The binder covered a mostly helical surface of 7,8-dihydroneopterin aldolase from Alcaligenaceae, where charged side chains mingled with hydrophobic ones and with neighboring loops. All structures and outcomes described here were computed, and none was measured in an experiment.

Target sequence: MLTQKIFFNRLRLDARIGILEHELRATQIIYIDAELDVNITREADDNDIRTVLDYRKIREAIIEEATRAHVHLVEVLGRMITQRLLNDFSDVKQVKLRISKPAAFADCDAVGIEFVATR

Starting antibody Fv: VH: EVKLVESGGGLVAPGGSLKLSCAASGFTENSSHYSWVRQTPEKRLEWVAYINLVLNIKYYPDTVKGRFTISRDNAKNTLYLQMSSLKSEDTAIYYCIRYPPMDRYWGQGTTLTVSS VL: DVLMTQTPLSLPVSLGDQASISCRSSQTHYYNVVGTFLEWYLQKPGQSPKLLIYRVSNRASGVPDRFSGSGSGTDFTLKISRVEAEDLGVYYCFQRLGGQETFGGGTKLEIK

Numbering runs sequentially along each chain, without an antibody scheme. Binder residues are marked VH or VL, and unmarked residues belong to the target.

## Variant 1

VH p.Pro101Phe/VL p.Arg96Lys changed both third CDRs. The proline had rested against Lys57 and Glu60, while the arginine formed a salt bridge with Glu64 and lay against Arg68. The predicted effect was strongly negative, and no reliable complex emerged. Phenylalanine may have crowded the helix, or the shorter lysine may have reached its partners poorly.

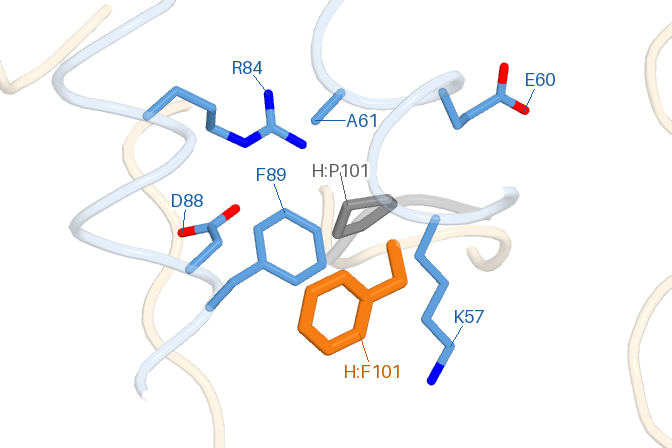
VH p.Pro101Phe near target Lys57, Glu60 and Ala61, with the old side chain gray, the new one orange and target residues blue. The close-ups each come from a single predicted structure, whose polar contacts are dashed; a bond that most other predictions lack is treated as absent in the text.

## Variant 2

In VH p.Asn30Arg/p.Leu55Phe/VL p.Tyr31Leu, the old asparagine had hydrogen-bonded to the Asn87 backbone, the leucine had touched Met80, and the tyrosine Thr27. This variant ranked lower than the starting design. The new arginine kept contact with Asn87 but lost the hydrogen bond and approached Arg119, possibly causing repulsion. The phenylalanine spread across Arg79, Met80 and Gln83, while VH Val54 lost Gln83 and VL Leu31 found no lasting partner.

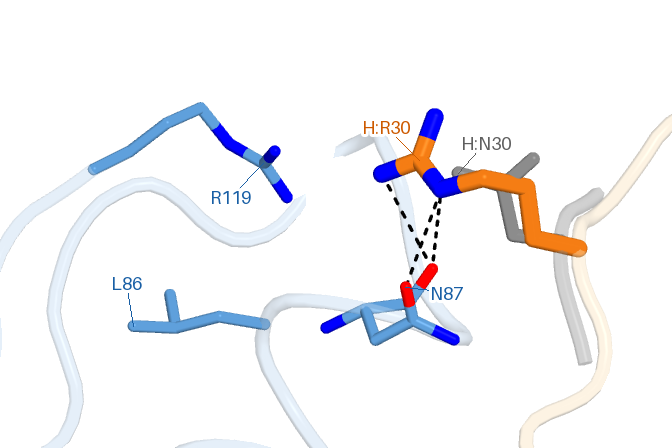
VH p.Asn30Arg beside target Leu86, Asn87 and Arg119.

## Variant 3

VH p.Leu53Val/VL p.Tyr31Leu/p.Val33Pro replaced the tyrosine on Thr27 and two residues without stable target contacts. By the model it was more likely to bind, and it became the running best. None of the new side chains touched the target consistently, but the VH Ser31 backbone gained a hydrogen bond to Asn87 and VH Leu55 reached Gln83. The benefit may have come indirectly, through loop shape.

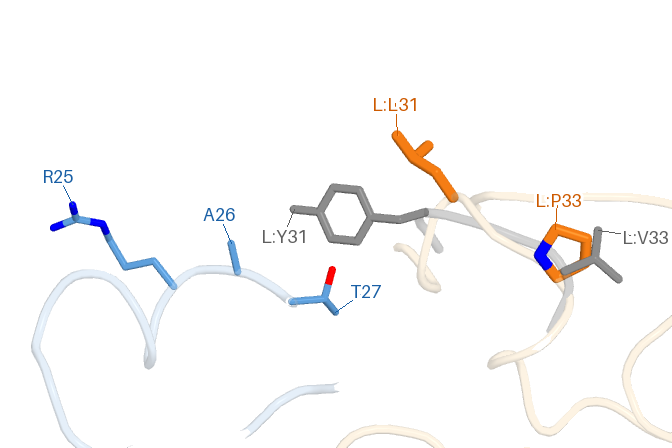
VL p.Tyr31Leu/p.Val33Pro with target Arg25, Ala26 and Thr27.

## Variant 4

VH p.Asn30Leu/p.Val54Asn altered two residues that lay against Asn87, the valine also touching Gln83. The pair was computed to be highly unfavorable. VH Leu30 only grazed Asn87 and Asp88, VH Asn54 retained just Gln83, and VH Leu55 lost that residue. Exchanging polar and nonpolar character at these positions probably loosened the fit around the helix end.

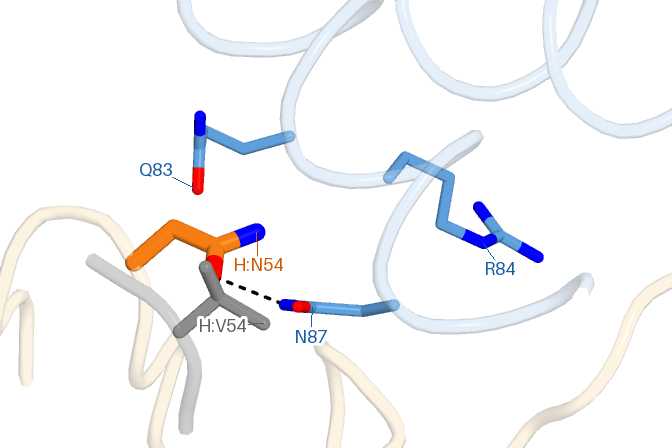
VH p.Val54Asn near target Gln83, Arg84 and Asn87.

## Variant 5

VH p.Leu55Val/p.Pro101Gly/VL p.Arg55Ile involved the leucine on Arg79, Met80 and Gln83, the proline on Lys57 and Glu60, and an arginine that paired with Glu60 and touched Ile63. It ranked far below the running best, with no dependable placement on the target. A shorter hydrophobic side chain, a more flexible loop and the removal of a salt bridge could each have contributed.

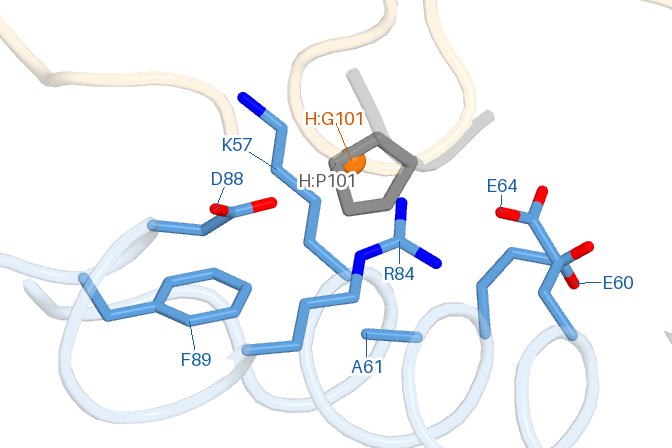
VH p.Pro101Gly, laid onto the earlier design's pose, near target Lys57, Glu60 and Glu64.

## Variant 6

Before VH p.Asn30Gln/p.His33Asp, the asparagine contacted Asn87, and the histidine hydrogen-bonded to Glu65 while resting against Arg68 and Arg84. The model judged the variant much less likely to bind and could not position it with confidence. Aspartate plausibly brought a repelling charge to Glu65 and removed a useful ring, although the longer glutamine may also have mattered.

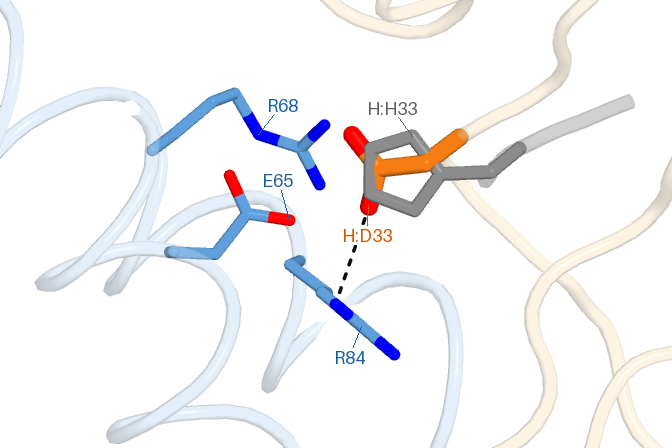
VH p.His33Asp among target Glu65, Arg68 and Arg84.

## Variant 7

VH p.Leu55Thr/VL p.Phe37Glu replaced the leucine covering Arg79, Met80 and Gln83 and a phenylalanine that then only brushed Arg68. The predicted effect was negative. Threonine scarcely reached Gln83, glutamate sat near the similarly charged Glu64, and VH Ser31 lost its bond to Asn87. Reduced hydrophobic packing and charge repulsion were both likely costs.

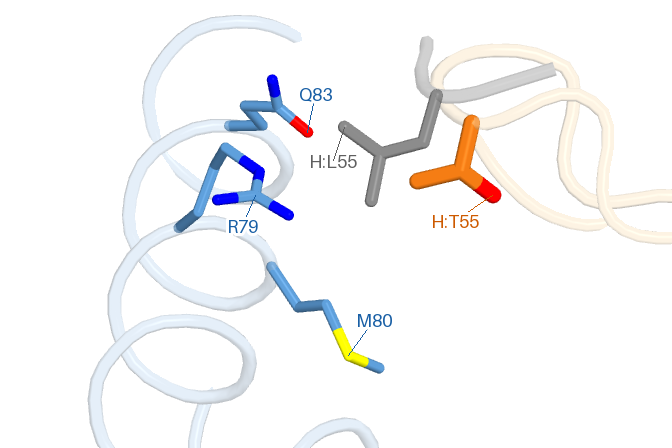
VH p.Leu55Thr beside target Arg79, Met80 and Gln83.

## Variant 8

VH p.Arg104Tyr/VL p.Val34Leu changed an arginine salt-bridged to Glu64 and a valine resting on Ile63. The ranking fell sharply, and no trustworthy arrangement was found. Either the tyrosine or the longer leucine may have fitted badly, but the earlier contacts alone did not settle the cause.

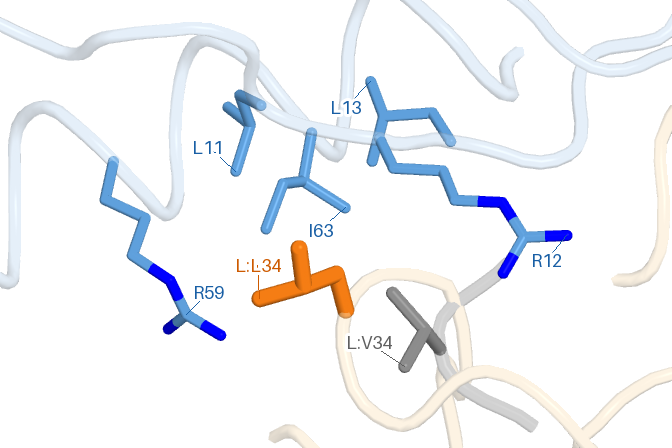
VL p.Val34Leu near target Leu13, Arg59 and Ile63.

## Variant 9

VH p.Asn30Arg/p.His33Tyr revisited the asparagine on Asn87 and the histidine among Glu65, Arg68 and Arg84. The predicted effect was about neutral, and the running best stayed. Tyrosine hydrogen-bonded to both Glu65 and Arg68 and packed against all three residues. The arginine again approached Arg119, while VH Val54 lost Gln83 and VH Tyr99 lost a backbone bond to Arg84, so gains and losses may have cancelled.

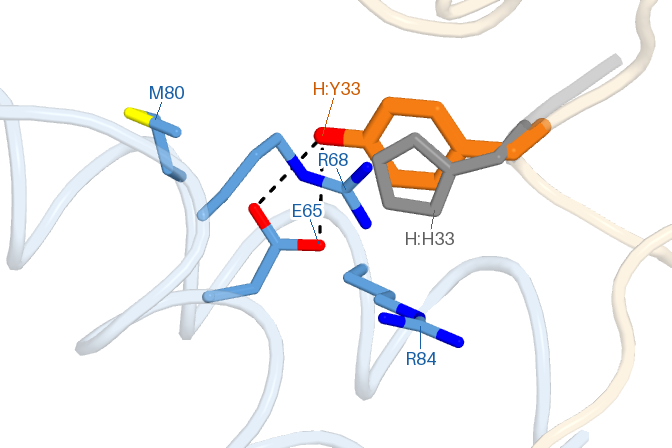
VH p.His33Tyr with target Glu65, Arg68, Met80 and Arg84.

## Variant 10

VH p.Ser32His/p.His33Lys altered neighbors in CDR-H1: the serine hydrogen-bonded to Asn87 and Asp88, and the histidine to Glu65. Together they were computed to be very unfavorable, leaving the binding geometry uncertain. Histidine may have been too large for the serine's place, and lysine would have put a positive charge between Arg68 and Arg84.

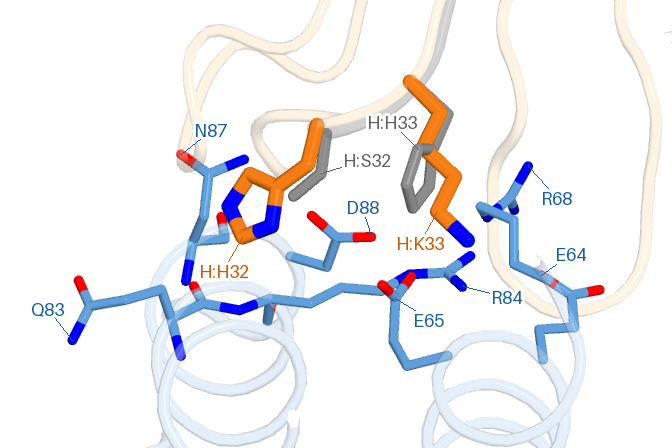
VH p.Ser32His/p.His33Lys, laid onto the earlier design's pose, near target Glu65, Arg68, Arg84, Asn87 and Asp88.

## Variant 11

VH p.Ser32Phe/VL p.Tyr54Ser replaced the same serine, bonded to Asn87 and Asp88, and a framework tyrosine lying on Glu60. Binding became far less likely by the model, which produced no convincing complex. Phenylalanine could not supply the serine's side-chain hydrogen bonds and probably needed more room, while the small VL serine may have left Glu60 less covered.

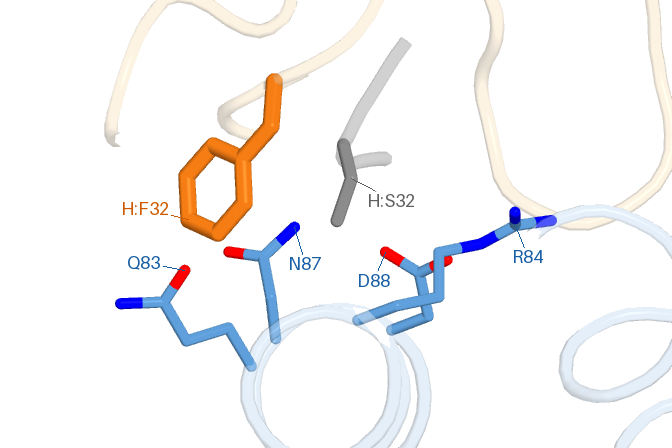
VH p.Ser32Phe beside target Gln83, Arg84, Asn87 and Asp88.

## Variant 12

VH p.His33Tyr/VL p.Asn32Ser changed the histidine contacting Glu65, Arg68 and Arg84 and an asparagine hydrogen-bonded to Asp14. It ranked higher and was carried forward as the running best. Tyrosine again bonded to Glu65 and Arg68, with its ring also against Arg84. The serine hardly touched Asp14, but VL Leu31 gained Thr27 and Thr67. Tyrosine's combination of a hydroxyl and a broad ring was a plausible benefit, though it was never tested alone.

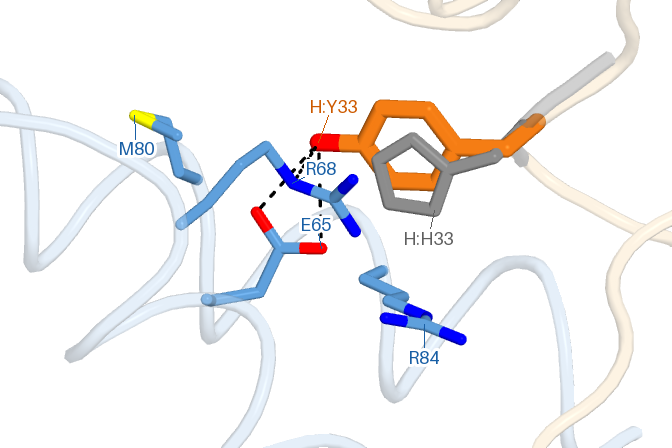
VH p.His33Tyr amid target Glu65, Arg68, Met80 and Arg84.

## Variant 13

VH p.Tyr99Val/VL p.Tyr30Pro replaced two tyrosines with marginal contacts, the first to Arg84 and the second to Arg16 and Thr27. The predicted effect was positive, making this the running best. Valine still only skimmed Arg84, proline had no regular partner, and VH Arg104 lost its salt bridge to Glu64. The contacts did not explain the gain, which perhaps reflected loop conformation.

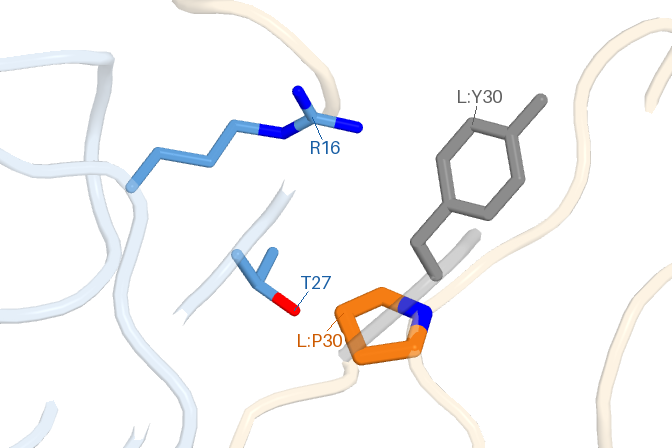
VL p.Tyr30Pro with target Arg16 and Thr27.

## Variant 14

VH p.Asn30Gly/p.Met102Phe exchanged the asparagine on Asn87 and a methionine lying along Arg56, Lys57 and Glu60. This design ranked much lower. Glycine made a backbone-to-backbone hydrogen bond with Asp88, and phenylalanine kept the methionine's partners, but VH Glu29 lost a hydrogen bond to Ser90. Glycine may have unsettled CDR-H1, or the rigid ring may have fitted less well than flexible methionine.

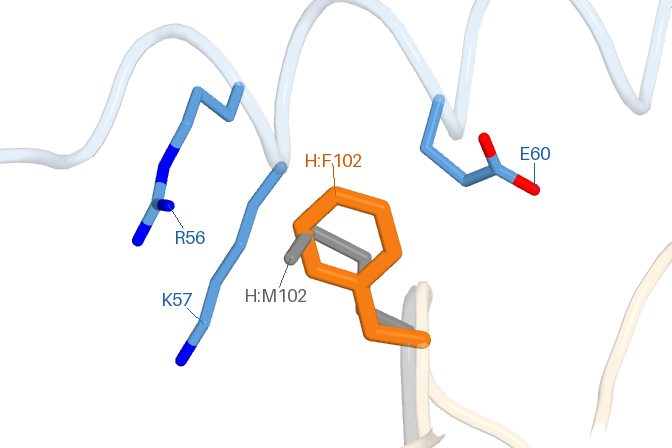
VH p.Met102Phe against target Arg56, Lys57 and Glu60.

## Variant 15

VH p.Asn30Gly/p.Pro100Phe/VL p.Phe37Tyr changed the asparagine on Asn87, a proline at the fringe of Arg84, and a phenylalanine now settled on Ile63, Glu64 and Thr67. The combination was computed to be strongly unfavorable, and no credible binding mode appeared. The VH mutations may have distorted their loops, or the added VL hydroxyl may have lacked room.

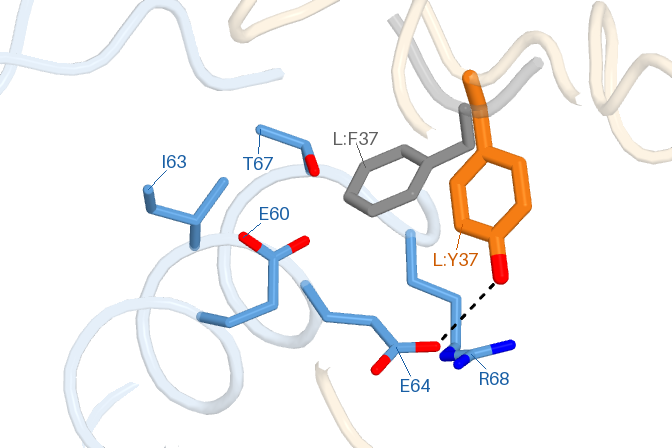
VL p.Phe37Tyr near target Ile63, Glu64 and Thr67.

## The overall best

Variant 13 was the overall best, ranking far above the start with a confidently predicted interface. It carried VH p.His33Tyr/p.Leu53Val/p.Tyr99Val and VL p.Tyr30Pro/p.Tyr31Leu/p.Asn32Ser/p.Val33Pro.

Final sequence: VH: EVKLVESGGGLVAPGGSLKLSCAASGFTENSSYYSWVRQTPEKRLEWVAYINVVLNIKYYPDTVKGRFTISRDNAKNTLYLQMSSLKSEDTAIYYCIRVPPMDRYWGQGTTLTVSS VL: DVLMTQTPLSLPVSLGDQASISCRSSQTHPLSPVGTFLEWYLQKPGQSPKLLIYRVSNRASGVPDRFSGSGSGTDFTLKISRVEAEDLGVYYCFQRLGGQETFGGGTKLEIK

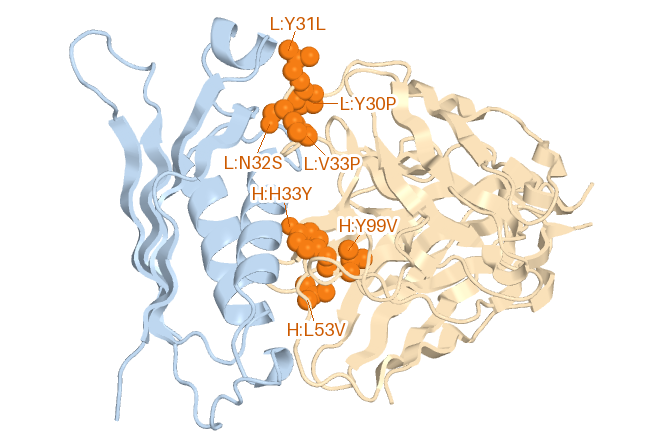
The whole final complex, with the target pale blue, the binder pale orange and side chains that differ from the start as orange spheres.

Because mutations always came in groups, the preferences at single positions remained inferences. Around Asn87, Asp88 and Ser90, the predictions favored a polar CDR-H1, with VH Glu29 and the small VH Ser32 making hydrogen bonds and VH Asn30 packing alongside. Among Glu65, Arg68 and Arg84, they favored an aromatic ring able to hydrogen-bond, as in VH Tyr33. Aliphatic VH Val54 and VH Leu55 suited the stretch from Arg79 to Asn87.

Along the helix from Arg56 to Thr67, the favored designs kept compact VH Pro101, flexible VH Met102 and hydrophobic VL Phe37. VL Tyr54 covered Glu60 and VL Arg55 supplied its opposite charge, while VL Arg96 and the VL Gly99 backbone met Arg68. The edge of CDR-L1 accepted smaller residues and prolines.

The predictions argued against bulk at VH Ser32, charged replacements at VH position 33, an acid beside Glu64, and substitutes for VH Leu55 or the CDR-H3 prolines. No variant that replaced VH Asn30 ranked higher.